User: How does this nanobody sit on its target, a bacterial protein containing a methylated-DNA-[protein]-cysteine S-methyltransferase DNA binding domain?

Target: MELTVEKKLKIDEIVVSIKWGEITQFGDIAEMVWGKRYCGSVVGKYLFSQRGREDYPWWRVVNRDNHPVASIEALSRLENEGHKMRNGRIVKEK

Starting nanobody: EVQLVESGGGVVQPGGSLRLSCVASRIDFSKSSFAWYRQTPGNQRDWLATIFQSDLIFYADSVKGRFTVSRDNAKNTVYLQMNSLRPEDTALYYCRDRGWSYWGQGTLVTVSS

This is the structural model for those sequences.
């Protein structure tokens, strides 16, 4: 599945809507963009390429095991937003 | 742990309307995003709509214009208003907490003449 300009714009709209303290999964974004979850890796690669973008919370998107993309920056940002981390994955808070 | 309980399903004629409810507990509701899905026997769950904390809503093309999602943070409840129902809308309807992938048990909607 190739990433067209229209698909990038929709991914962007979704990602910028993820607020402080929220997370979303790559597969969830893929589902909203293509109707099916199987393009989650395409979303992940795109978001990785957007790491320098201002006001763009790429770090709030994680895989299905609640691991962020393997990035020390993502872990640090998530911890600053109040998430608890265990073994590189976000654990649910009460 | 997190509990999601769907209700409001039933039998309705084509062209009719139903409002489904999803009550969530043991979750910080106002900071959560939710999604609605449906499933027919032998098939994967189909995504229908997602509502974010920001009140931004995305719909699947198959239901856009007929289904409306809303939330009431005071009641910890997400709603799915279904209008202009068709026989192909017959399914078990689920809500889901998107941050933690928890599912409810579903509520059955049957659309038949």
């Amino acid at each position: 599945m190739e990433l067209t300009v229209e698909k990038k714009l929709k991914i962007d709209e979704i990602v910028v809507s993820i607020k402080w303290g929220e997370i979303t999964q790559f597969g969830d974004i893929a589902e909203m963009v293509w109707g099916k979850r199987y393009c989650g890796s395409v979303v992940g690669k795109y978001l990785f390429s957007q790491r320098g973008r201002e006001d763009y919370p790429w770090w709030r998107v994680v895989n299905r095991d609640n691991h962020p993309v393997a990035s020390i920056e993502a872990l640090s940002r998530l911890e600053n937003e109040g998430h608890k981390m265990r073994n590189g994955r976000i654990v649910k808070e009460k | 742990e997190v509990q999601l309980v769907e209700s409001g399903g039933g039998v309705v004629q084509p062209g009719g309307s139903l409002r489904l409810s999803c009550v969530a507990s043991r979750i910080d509701f106002s900071k959560s995003s939710f999604a609605w899905y449906r499933q027919t026997p032998g098939n994967q769950r189909d995504w229908l709509a997602t509502i974010f904390q920001s009140d931004l809503i995305f719909y699947a093309d198959s239901v856009k214009g007929r289904f409306t999602v809303s939330r009431d943070n005071a009641k910890n409840t997400v709603y799915l208003q279904m209008n202009s129902l068709r026989p192909e809308d017959t399914a078990l309807y689920y809500c889901r907490d998107r941050g933690w992938s928890y599912w409810g048990q579903g509520t059955l909607v049957t659309v038949s003449s």

Expert: It has no reliably predicted placement. Nothing here has been made or tested; structures and binding effects alike are computed. Numbering runs sequentially along each chain. Every mutation is in the nanobody, and each variant is compared with the reference, the best design so far.

User: If we mutate serine 101 to threonine, do we lose affinity?

Expert: Yes, predicted affinity falls. This adds a methyl group in CDR3, but neither design docks convincingly, so contacts cannot explain the drop.

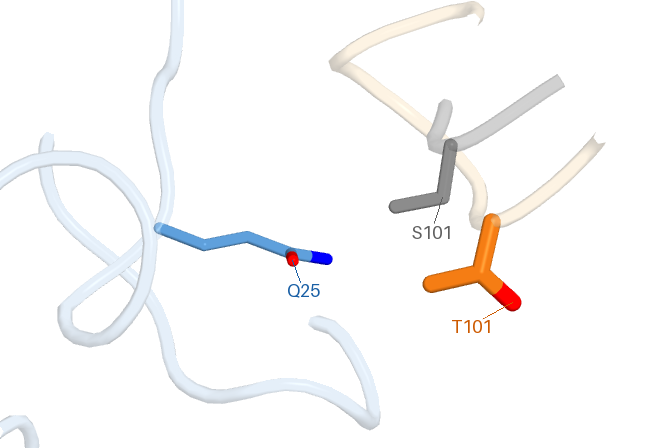
Serine 101 to threonine near target Gln25, with old side chains gray, new ones orange and target residues blue. Only one of the repeated predictions is pictured each time, with dashes for its possible hydrogen bonds; the discussion ignores those that don't recur across predictions.

User: Verdict on serine 54 to aspartate with tryptophan 100 to glutamate?

Expert: Neutral, as modelled. With added negative charge in CDR2 and CDR3, the placement remains uncertain.

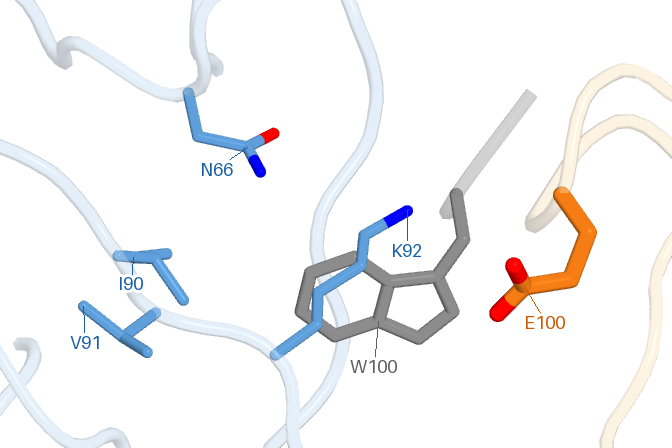
Tryptophan 100 to glutamate, with target Asn66, Ile90, Val91 and Lys92.

User: How does binding shift, if at all, with serine 33 to glycine and phenylalanine 58 to leucine?

Expert: Predicted binding hardly shifts. A pose does emerge, with CDR1's Gly33 grazing target Glu22 and CDR2's Leu58 against target Ile14 and Met32, but the starting design remains the reference.

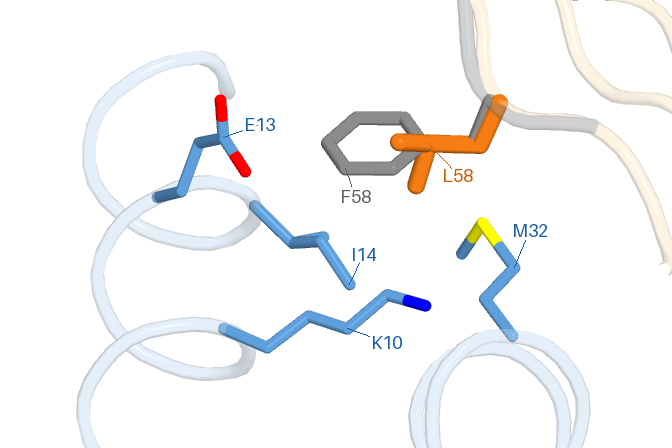
Phenylalanine 58 to leucine, with target Lys10, Glu13, Ile14 and Met32.

User: Which direction does affinity move with isoleucine 27 to tryptophan?

Expert: It is predicted to stay about level. The larger aromatic side chain in CDR1 leaves the docking unresolved.

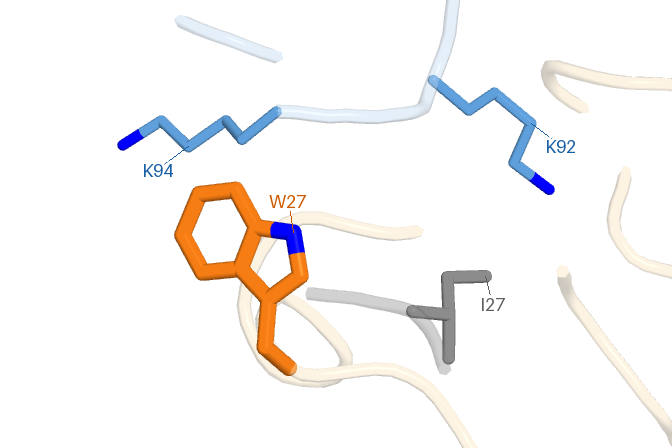
Isoleucine 27 to tryptophan near target Lys92 and Lys94, with the old binder overlaid on the new pose.

User: If we mutate glutamine 53 to serine, do we lose affinity?

Expert: No, we gain it in the prediction. The nanobody now has a defined pose, with Ser53 in CDR2 hydrogen-bonding to Glu22 in a target loop. A short hydroxyl side chain plausibly meets that carboxylate where glutamine is too long. This becomes the reference.

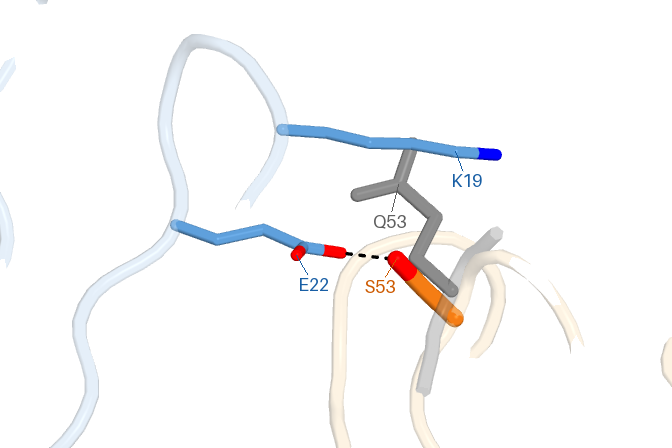
Glutamine 53 to serine, with target Lys19 and Glu22.

User: Verdict on serine 32 to tyrosine with serine 54 to alanine?

Expert: Strongly detrimental, as computed. In the reference, Ser32 in CDR1 brushes target Glu22, and Ser54 brushes target Ser17 and Lys19. The variant loses its defined pose. Either tyrosine's bulk or the missing hydroxyl at 54 could be responsible.

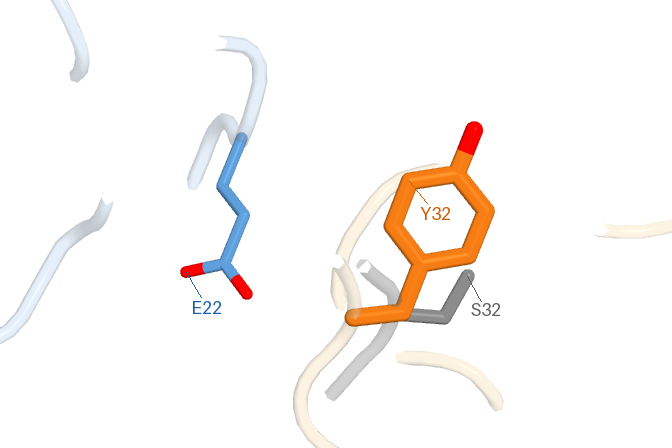
Serine 32 to tyrosine, with target Glu22.

User: How does binding shift with tyrosine 102 to arginine?

Expert: Predicted binding shifts downward. Tyr102 in CDR3 lightly touches target Lys92, and with arginine the placement becomes unreliable. Repulsion between the two positive charges is a possible cause.

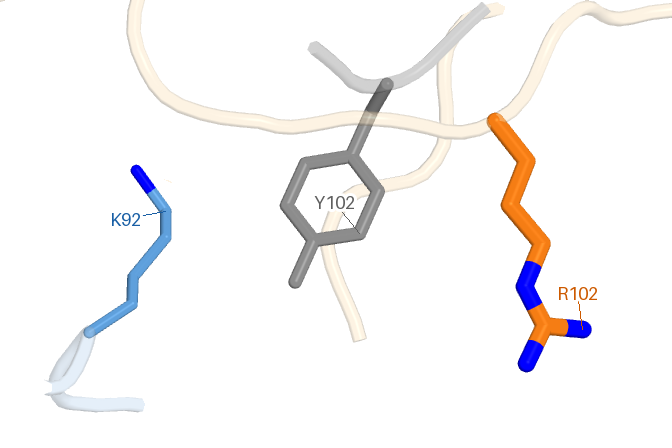
Tyrosine 102 to arginine near target Lys92, with the variant overlaid on the reference pose.

User: Which way does affinity move with phenylalanine 52 to isoleucine and tryptophan 100 to phenylalanine?

Expert: Upward, in the prediction. Ile52 in CDR2 keeps phenylalanine's hydrophobic contacts with target Ile14 and Met32. Trp100 lies against target Ile23, Ile90, Val91 and Lys92, whereas the smaller Phe100 rests on target Asp28. Framework Trp47 picks up target Gly35, but the Ser53 hydrogen bond disappears, as does packing of Leu56 on target Ser17 and Phe58 on target Glu13. This mixed exchange doesn't clearly explain the gain, and neither mutation can be credited alone. Both enter the reference.

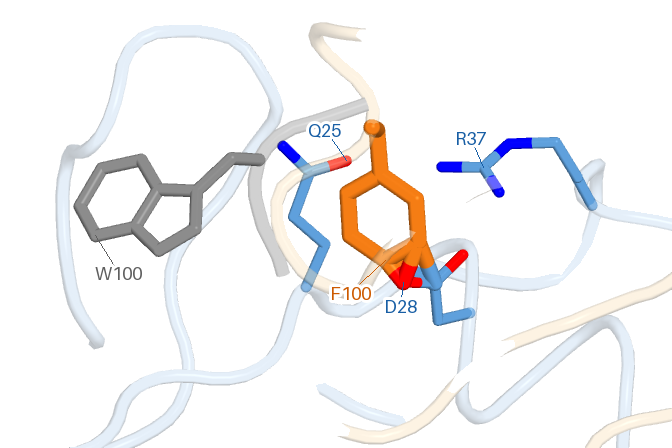
Tryptophan 100 to phenylalanine near target Gln25, Asp28 and Arg37, with the old binder overlaid on the new pose.

User: If we mutate leucine 56 to glycine and phenylalanine 100 to tyrosine, do we lose affinity?

Expert: Yes, modelled affinity falls. Leu56 in CDR2 presses against target Glu13, which glycine scarcely reaches, and Tyr100 trades the target Asp28 contact for nothing lasting. Ile52 slips from target Ile14 to Ser17. New packing of Ser54 on target Ser17 and Phe58 on target Glu13 apparently cannot compensate.

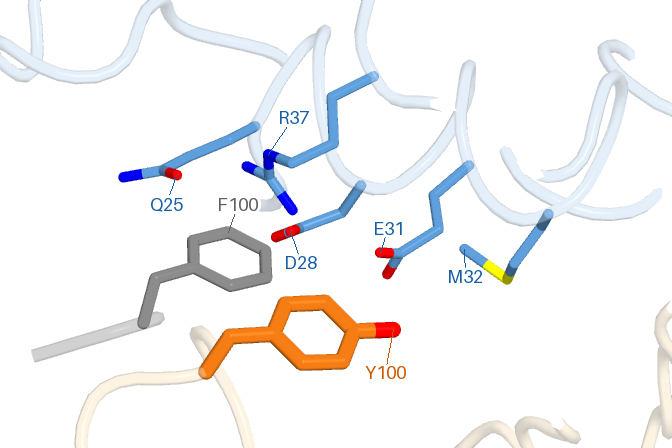
Phenylalanine 100 to tyrosine, with target Gln25, Asp28, Glu31, Met32 and Arg37.

User: Verdict on phenylalanine 58 to valine?

Expert: Predicted to be neutral. Phe58 covers target Ile14 and Met32, while the smaller valine retains only Met32. The pose shifts and Ile52 also leaves target Ile14, but Ser53 hydrogen-bonds to target Glu22, and Ser54 to the side chain and backbone of target Ser17. Polar gains may offset lost packing. The reference stands.

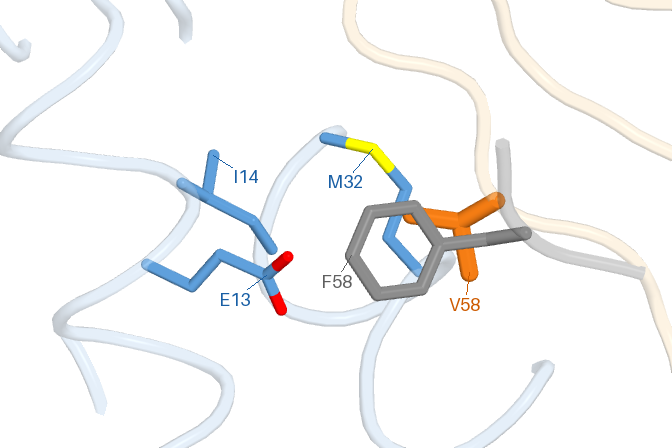
Phenylalanine 58 to valine, with target Glu13, Ile14 and Met32.

User: How does binding shift with leucine 56 to tyrosine and arginine 96 to alanine?

Expert: It shifts sharply downward in the model. The reference has Leu56 on target Glu13, and CDR3's Arg96 near the like-charged target Arg37. Although alanine removes that charge, the variant has no dependable pose, and this pair alone cannot show which mutation is responsible.

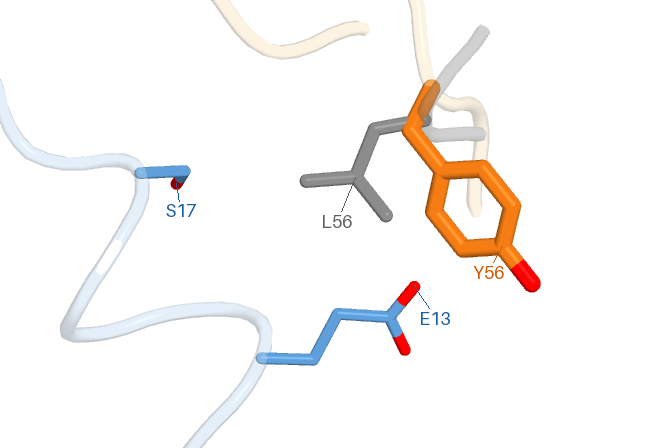
Leucine 56 to tyrosine, with target Glu13 and Ser17.

User: Which direction does affinity take with leucine 56 to tyrosine and glycine 99 to threonine?

Expert: Steeply downward, by prediction. Gly99 in CDR3 only skims target Gln25, and docking again becomes uncertain. The shared tyrosine is a suspect, though threonine could also restrict the loop's backbone.

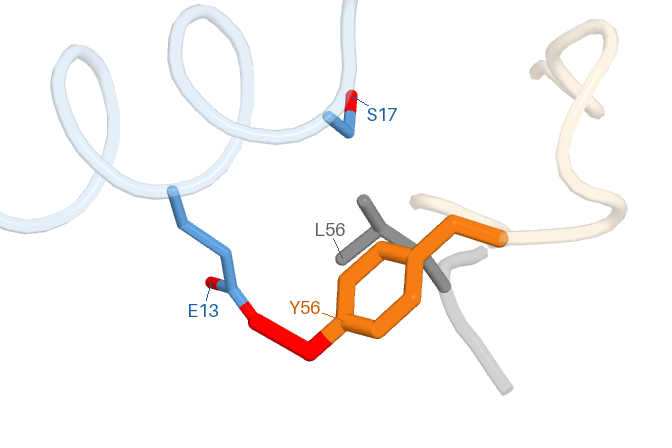
Leucine 56 to tyrosine in this variant, with target Glu13 and Ser17.

User: If we mutate arginine 96 to glutamate, do we lose affinity?

Expert: Yes, computed affinity drops. Reversing the charge near target Arg37 looks attractive, yet Glu96 finds no stable partner. The pose moves: Arg98 forms salt bridges with target Asp28 and Glu31, and Ser53 bonds to target Glu22, but Ile52 loses target Ile14. Those nearby target acids may make glutamate unwelcome.

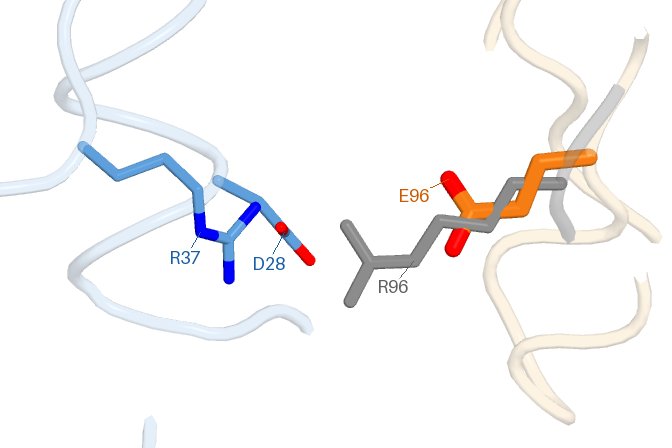
Arginine 96 to glutamate, with target Asp28 and Arg37.

User: Verdict on arginine 98 to leucine?

Expert: Beneficial, as predicted. This CDR3 position gives up a salt bridge with target Glu22 and packs against target Asp28 instead. Ser53 now hydrogen-bonds to Glu22 and makes a backbone hydrogen bond with target Lys19, while Phe100 reaches target Val91. Removing arginine may free Glu22 for serine and let both loops seat better. This is the new reference.

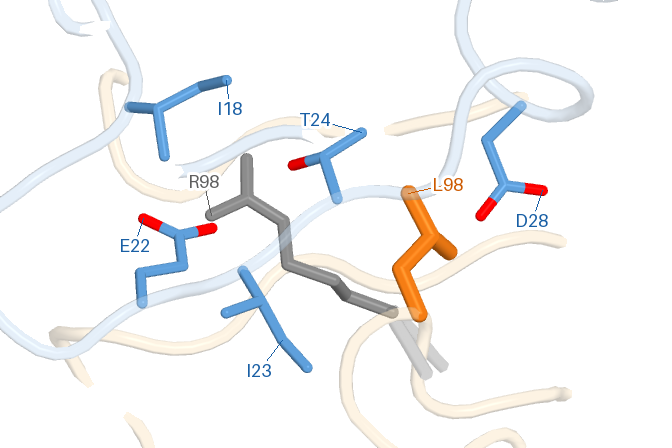
Arginine 98 to leucine, with target Ile18, Glu22, Ile23, Thr24 and Asp28.

User: How does binding shift with leucine 56 to tyrosine alone?

Expert: Predicted binding falls a long way, so tyrosine is harmful even by itself. It rests on target Glu13 just as leucine does, leaving the loss unexplained by contacts. Its long, rigid ring may fit poorly against that helix.

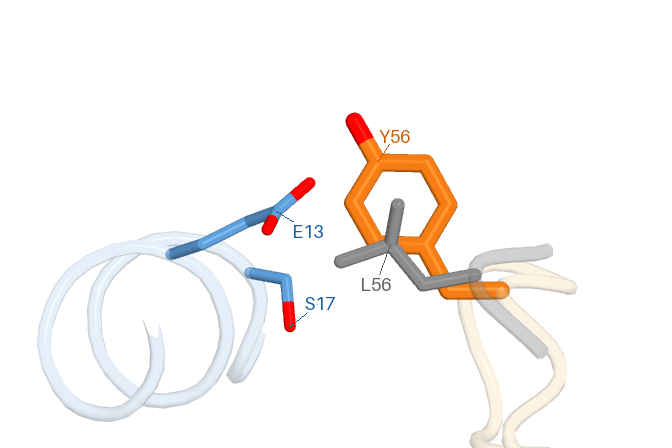
Leucine 56 to tyrosine alone, with target Glu13 and Ser17.

User: Which way does affinity move with isoleucine 52 to phenylalanine and phenylalanine 58 to valine?

Expert: Upward, as modelled. In the reference, Ile52 touches only target Met32; the restored phenylalanine also covers target Ile14. Val58 relinquishes Ile14 but keeps target Lys10 and Met32. Leu56 gains target Ile14 and Ser17, and Ser54 gains Ser17, while Trp47 leaves target Gly35 and Leu98 leaves target Asp28. Valine was neutral in an earlier background, so the benefit may come from pairing a ring at 52 with a smaller neighbor, though neither mutation is isolated here. Both are kept.

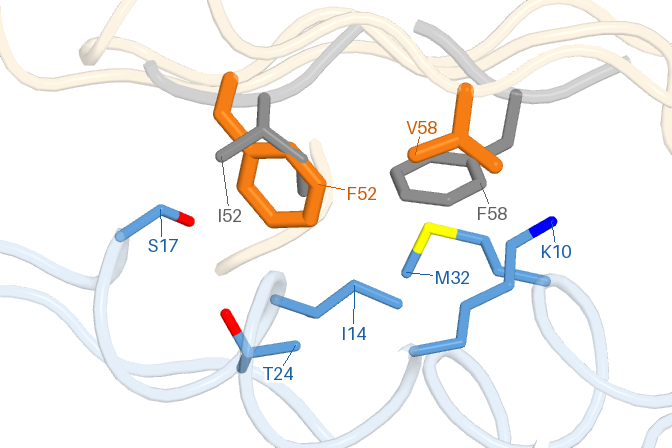
Isoleucine 52 to phenylalanine and phenylalanine 58 to valine, with target Lys10, Ile14, Ser17, Thr24 and Met32.

User: Which design is best overall?

Expert: That last variant, which has a well-defined interface and is predicted to bind far better than the start. It carries glutamine 53 to serine, phenylalanine 58 to valine, arginine 98 to leucine and tryptophan 100 to phenylalanine.

Final nanobody: EVQLVESGGGVVQPGGSLRLSCVASRIDFSKSSFAWYRQTPGNQRDWLATIFSSDLIVYADSVKGRFTVSRDNAKNTVYLQMNSLRPEDTALYYCRDLGFSYWGQGTLVTVSS

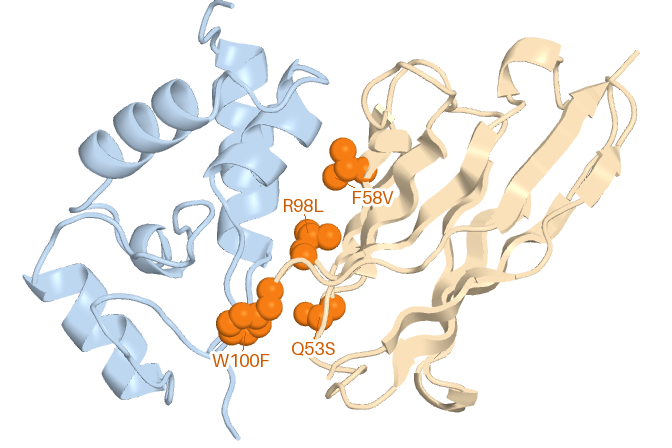
The final complex, with the target pale blue, the nanobody pale orange and side chains differing from the start as orange spheres.

User: What does this target want from a binder?

Expert: The predictions favor hydrophobic cover over the target's helical Ile14 and Met32, supplied by aromatic Phe52 and aliphatic Leu56 and Val58, with Trp47 and Thr50 also on Met32. Beside this patch, they favor a small hydrogen-bonding residue, Ser53, for target Lys19 and Glu22. Framework Tyr37 hydrogen-bonds to target Glu31. In CDR3, they favor leucine over arginine at 98, while Arg96 forms a salt bridge with target Asp28 despite nearby Arg37, and Phe100's ring lies on target Asn66, Ile90, Val91 and Lys92.

They argue most strongly against tyrosine at 56, and also against glutamate at 96, arginine at 102 and threonine at 101. Tyrosine at 32 with alanine at 54, and glycine at 56 with tyrosine at 100, are disfavored as pairs.